Biochemist: How does a nanobody grip a helical surface where small nonpolar side chains lie among histidines and charged groups? That is the problem at this site on a plasmid maintenance system killer protein from Duganella.

The target: MSFQAKEIRHKGLQRFWNSAGKDTSGISASKAKVTRAILVHLHTARSLDDLRGGLGVSKNFKQLSGHACRYSIEVNANWRITFDCADPHSGELTNIDLEDLHRRGGAKRH

The starting nanobody, numbered sequentially rather than by an antibody scheme: DVQLQESGGGLVQAGGSLRLSCAASGSVSSFLVMGWWRQAPGKEREFVARIFDDGDTFLADSVKGRFTISIDSAENTLALQMNRLKPEDTAVYYCFAFSSSSYWGQGTQVTVSS

Structural biologist: It has to cover the nonpolar patches while leaving the polar groups with partners or water. All the structures and outcomes here are computed, not measured. Each mutant is compared with the template, the best design so far.

Biochemist: What does D54S, in the binder's CDR2, do?

Structural biologist: It is predicted to weaken binding. Asp54 forms a salt bridge with the target's Arg36, which neutral serine cannot replace. The mutant has no reliable placement on the target, so blaming the missing charge is an inference.

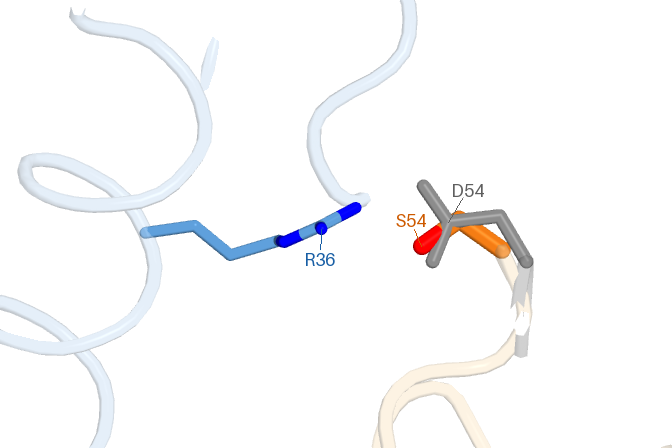
D54S near the target's Arg36, overlaid on the template's pose, with the old side chain gray, the new one orange and target residues blue. Each close-up shows one of several predicted models, with close polar atoms joined by dashes; only those that persist from model to model count as bonds in the text.

Biochemist: And D56W, in the same loop?

Structural biologist: Predicted binding weakens. Asp56 rests against the target's Lys33, and with tryptophan the binding arrangement becomes uncertain. The bulky ring may be hard to accommodate there.

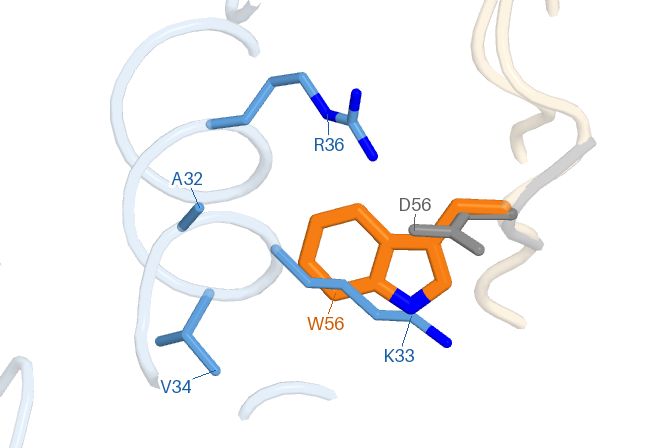
D56W overlaid on the template's pose, beside target residues Ala32, Lys33, Val34 and Arg36.

Biochemist: What about R50Y, at the start of CDR2?

Structural biologist: That is predicted to strengthen binding. Arg50 only grazes the target, whereas Tyr50 lies against its Ala37, Val40 and His41 and hydrogen bonds to His41. A neutral ring with a polar tip plausibly suits this mixed patch better than a positive charge. The binder's Phe96 and Trp104 also gain contact with target Val40 and Thr44, respectively. This becomes the template.

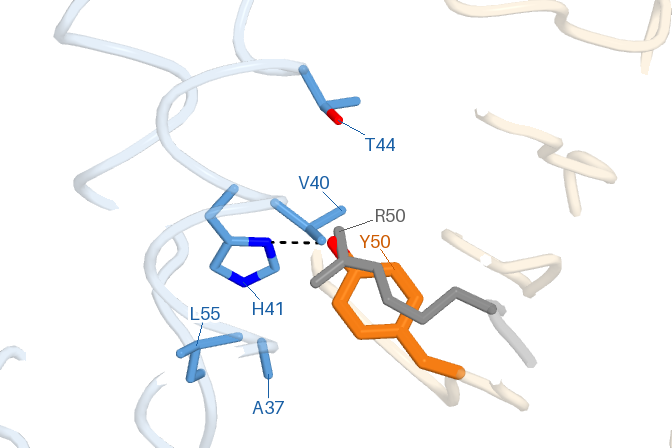
R50Y with target residues Ala37, Val40, His41, Thr44 and Leu55.

Biochemist: Suppose F52L and F58Y in CDR2 come together with S102L in CDR3?

Structural biologist: The combination is predicted to weaken binding. Phe52 covers the target's Arg36 and Val40, but Leu52 merely brushes Arg36. Tyr58 keeps the old ring's contacts with target Val34 and Ala37 and adds a hydrogen bond to the Val34 backbone, while Leu102 settles against target Thr44. Lost coverage at 52 may outweigh those gains, though no change is isolated.

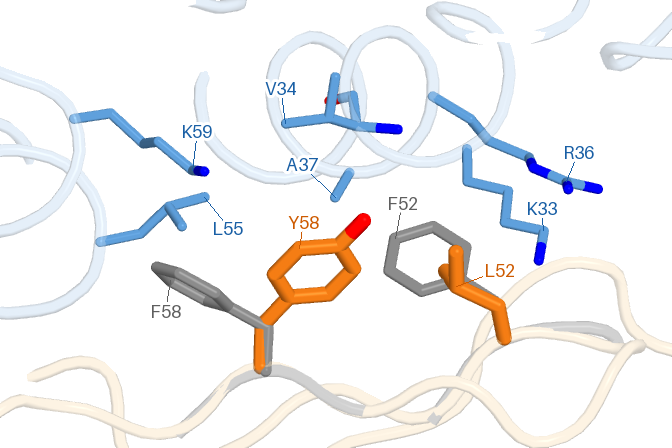
F58Y and F52L near target residues Val34, Arg36 and Ala37, with the old binder overlaid on the new pose.

Biochemist: What happens with F52P alone?

Structural biologist: Predicted binding weakens sharply, and the complex cannot be modelled with confidence. Proline removes the ring that covers the target's Arg36 and Val40, and it constrains the backbone, which could distort CDR2.

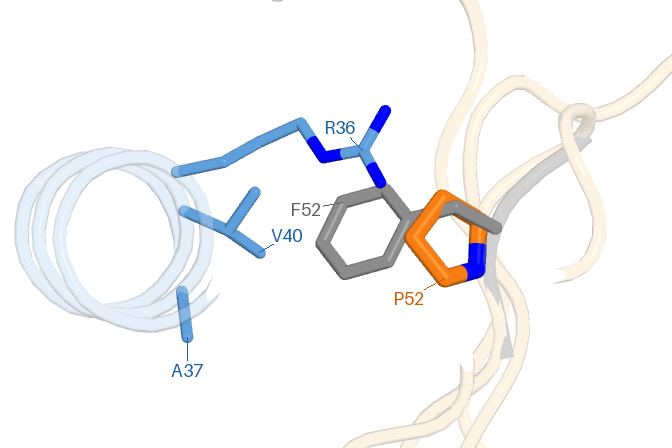
F52P overlaid on the template's pose, near target residues Arg36, Ala37 and Val40.

Biochemist: And Y50V?

Structural biologist: It is predicted to weaken binding. Valine makes no lasting contact, giving up tyrosine's packing and its hydrogen bond to the target's His41. The binder's Trp37 loses touch with that histidine too. A short nonpolar side chain apparently cannot span the gap.

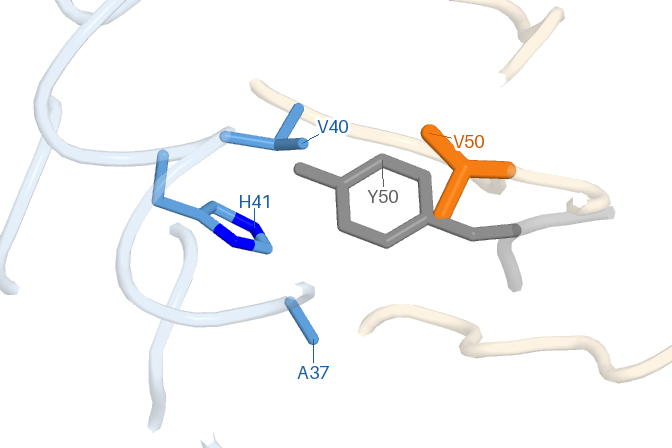
Y50V with target residues Ala37, Val40 and His41.

Biochemist: How does D54W fare?

Structural biologist: The prediction is weaker binding. Tryptophan leans against the target's Arg36, but the salt bridge is gone. Together with the serine result, this suggests that a negative charge near Arg36 is worth more than added surface.

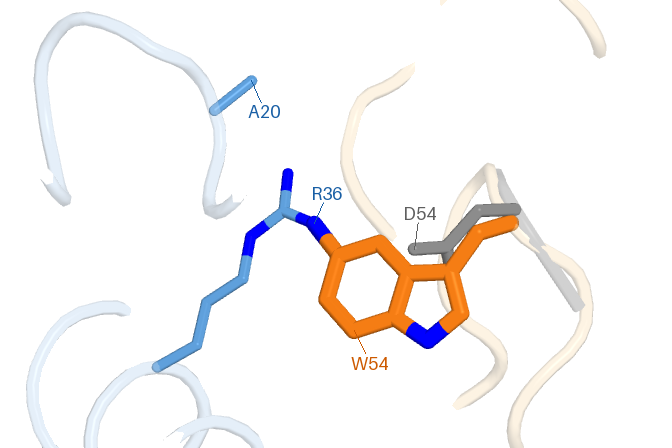
D54W with target residues Ala20 and Arg36.

Biochemist: What of Y50K and T57Y in CDR2, with F96Y in CDR3?

Structural biologist: Together they are predicted to weaken binding greatly, and no dependable pose emerges. In the template, Tyr50 engages the target's His41, Thr57 skims its Lys33, and Phe96 covers its Val40 and Thr44. Putting a charge or a hydroxyl against nonpolar surface could be costly, but I cannot apportion the loss.

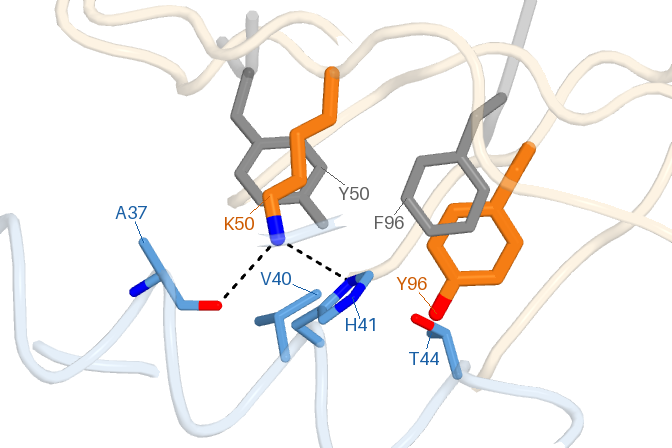
Y50K and F96Y with target residues Ala37, Val40, His41 and Thr44.

Biochemist: And Y50K paired with S102A?

Structural biologist: Again predicted binding is far weaker, with the pose uncertain. Ser102 has only marginal contact with the target's His43 and Thr44, so the shared lysine is the likelier cause. It removes the ring and puts a positive charge back where arginine fares worse than tyrosine.

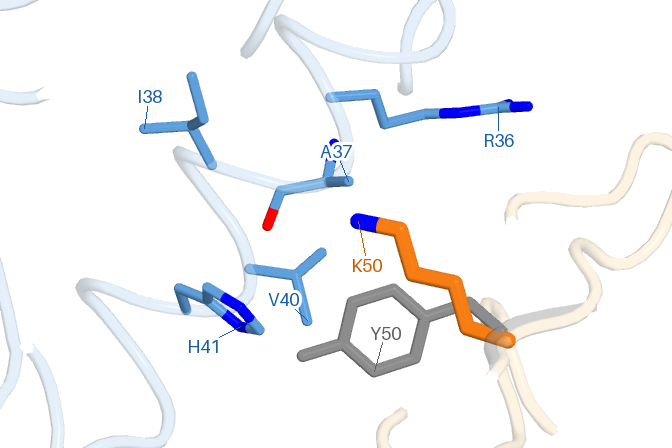
Y50K overlaid on the template's pose, near target residues Ala37, Val40 and His41.

Biochemist: What does F58K do?

Structural biologist: This change is predicted to weaken binding. Phe58 sits against the target's Val34 and Ala37, while lysine finds no stable partner, and the binder's Tyr50 loses contact with Ala37. New contacts elsewhere do not compensate. A positive charge may be unwelcome beside this nonpolar patch and the target's Lys33.

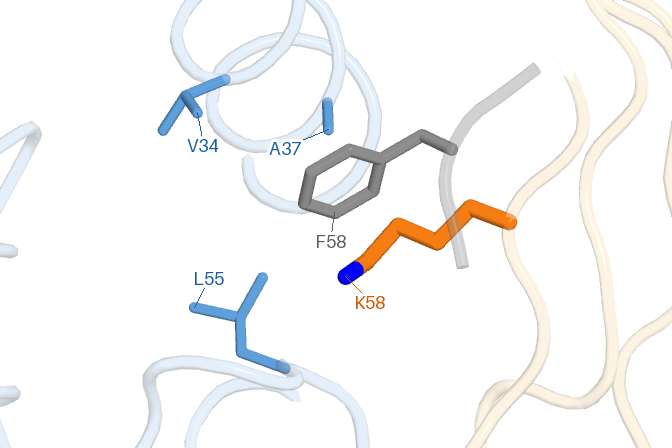
F58K with target residues Val34, Ala37 and Leu55.

Biochemist: Over in CDR1, what about L32Q?

Structural biologist: It is predicted to strengthen binding. Glutamine keeps leucine's contact with the target's Ala20 and adds a hydrogen bond to its Arg36, whose salt bridge shifts from the binder's Asp54 to Asp53. An amide seems suited to this boundary between nonpolar and charged surface. Gln32 joins Tyr50 in the template.

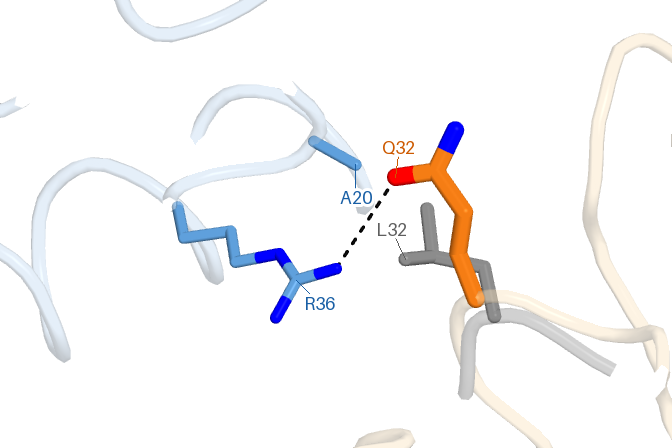
L32Q with target residues Ala20 and Arg36.

Biochemist: And D56M together with S102L?

Structural biologist: Predicted binding strengthens. Met56 stays against the target's Lys33, perhaps fitting more easily than rigid tryptophan. Leu102 trades serine's hydrogen bond to the backbone of target His43 for packing against Thr44, and the binder's Trp37 gains a hydrogen bond to that threonine. Both changes carry forward, though neither can take sole credit, and Leu102 also appears in the weaker mutant with F52L and F58Y.

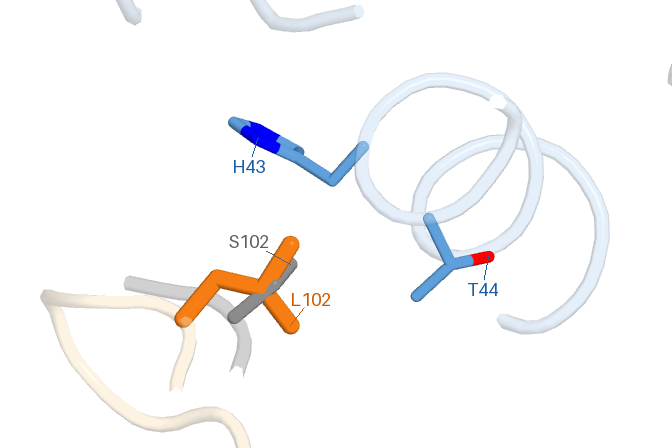
S102L with target residues His43 and Thr44.

Biochemist: What happens with F96S and F98V in CDR3?

Structural biologist: They are predicted to weaken binding substantially. Phe96 contacts the target's Thr44, and Phe98 its Trp17 and His43. Ser96 has no persistent contact, and Val98 only skims His43 and Thr44. Hydrogen bonds from the binder's Gln32 and Trp37 vanish as well. Shrinking both rings probably leaves this end of the interface underfilled.

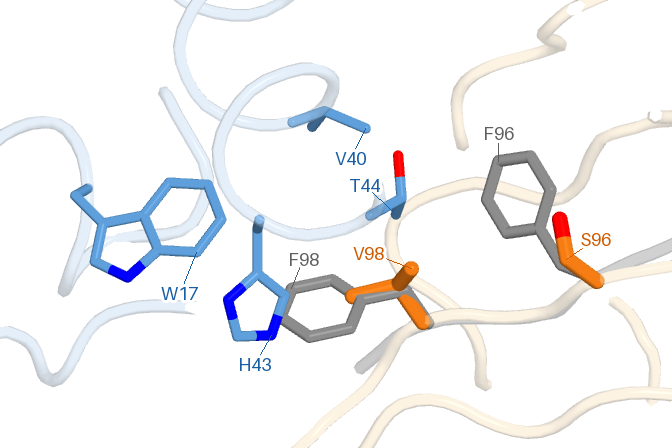
F98V and F96S with target residues Trp17, Val40, His43 and Thr44.

Biochemist: How about Y50Q?

Structural biologist: Weaker binding is predicted. In this template, Tyr50 touches the target's Val40 and His41 and hydrogen bonds to His41 and Thr44. Glutamine instead hydrogen bonds to the backbone of target Ala37. Polarity alone seems insufficient without the ring's reach and breadth.

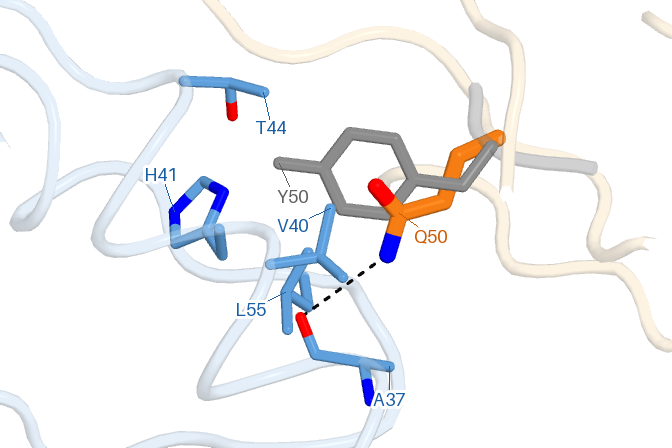
Y50Q with target residues Ala37, Val40, His41, Thr44 and Leu55.

Biochemist: And V33L in CDR1 with L59S in CDR2?

Structural biologist: That pair is predicted to weaken binding markedly. Leu33 meets the target's Val40 just as valine does, and position 59 is peripheral with either residue. However, the binder's Tyr50 and Phe52 lose Val40, and Phe58 loses target Ala37. The larger leucine may crowd those rings away, or Ser59 may unsettle their loop; the contacts do not tell us which.

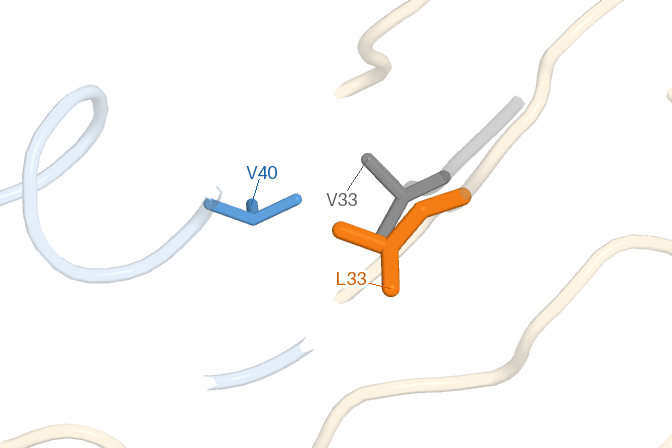
V33L with the target's Val40.

Biochemist: What about F52Y, D53N and F58S, all in CDR2?

Structural biologist: The three together are predicted to strengthen binding, and they are kept. Tyr52 retains the target's Arg36 but gives up Ala37 and Val40. Asn53 replaces a salt bridge to Arg36 with a hydrogen bond, and Ser58 leaves little of the old ring's contact around target Lys33 and Ala37. The binder's Trp37 gains target Leu55, while Gln32 loses its hydrogen bond. These are mostly losses, so the contacts do not explain the improvement.

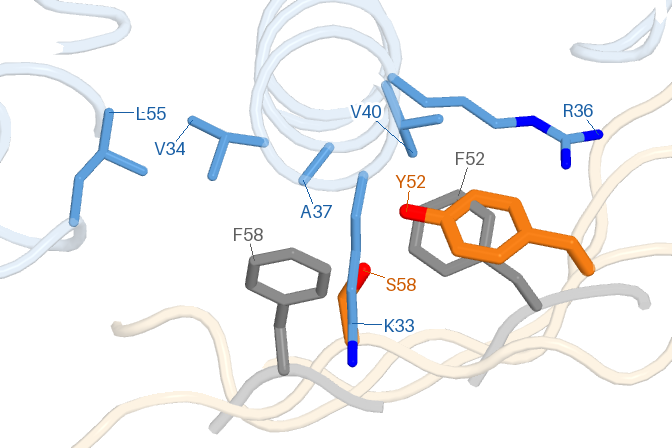
F52Y and F58S with target residues Lys33, Val34, Arg36, Ala37, Val40 and Leu55.

Biochemist: Which design comes out best overall?

Structural biologist: That last mutant, carrying L32Q, R50Y, F52Y, D53N, D56M, F58S and S102L. It has a confidently modelled interface and is predicted to bind far more strongly than the starting nanobody.

Its sequence: DVQLQESGGGLVQAGGSLRLSCAASGSVSSFQVMGWWRQAPGKEREFVAYIYNDGMTSLADSVKGRFTISIDSAENTLALQMNRLKPEDTAVYYCFAFSSSLYWGQGTQVTVSS

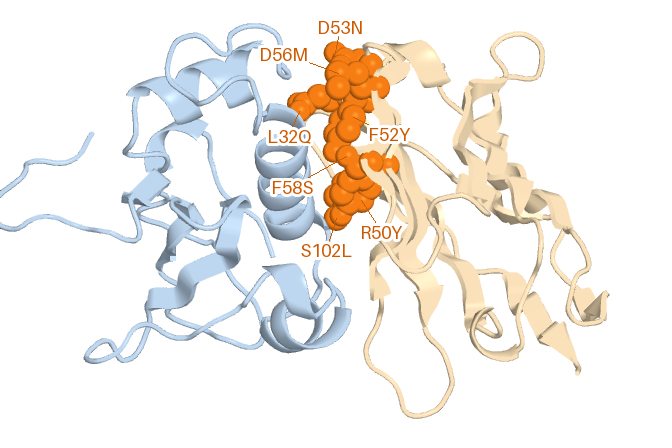
The final complex, with the target pale blue, the binder pale orange and side chains that differ from the start as orange spheres.

Biochemist: So what does this target want from a binder?

Structural biologist: The predictions favor covering the helix that runs through its Ala37, Val40, His41 and Thr44. The clearest preference is tyrosine at binder position 50, with a ring for packing and a hydroxyl for hydrogen bonds; arginine, valine, glutamine and the lysine mutants all fare worse. Around it, the binder's Val33 and Phe96 meet Val40, while Trp37, Phe96, Leu102 and Trp104 surround Thr44. Phe98 extends the cover to the target's Trp17 and His43, and framework Phe47 meets its His41 and Gly54.

At the target's Arg36, the predictions favor an aromatic ring at binder position 52 and polar partners nearby, including a negative charge. In the final design Asn53 supplies a hydrogen bond and Asp54 again supplies the salt bridge. Glutamine is preferred to leucine at 32, although its hydrogen bond does not persist. Position 58 need not be aromatic, at least alongside Tyr52 and Asn53.

The predictions disfavor positive charges at binder positions 50 and 58, proline at 52, serine or tryptophan at 54, tryptophan at 56, shrinking Phe96 and Phe98 together, and pairing Leu33 with Ser59.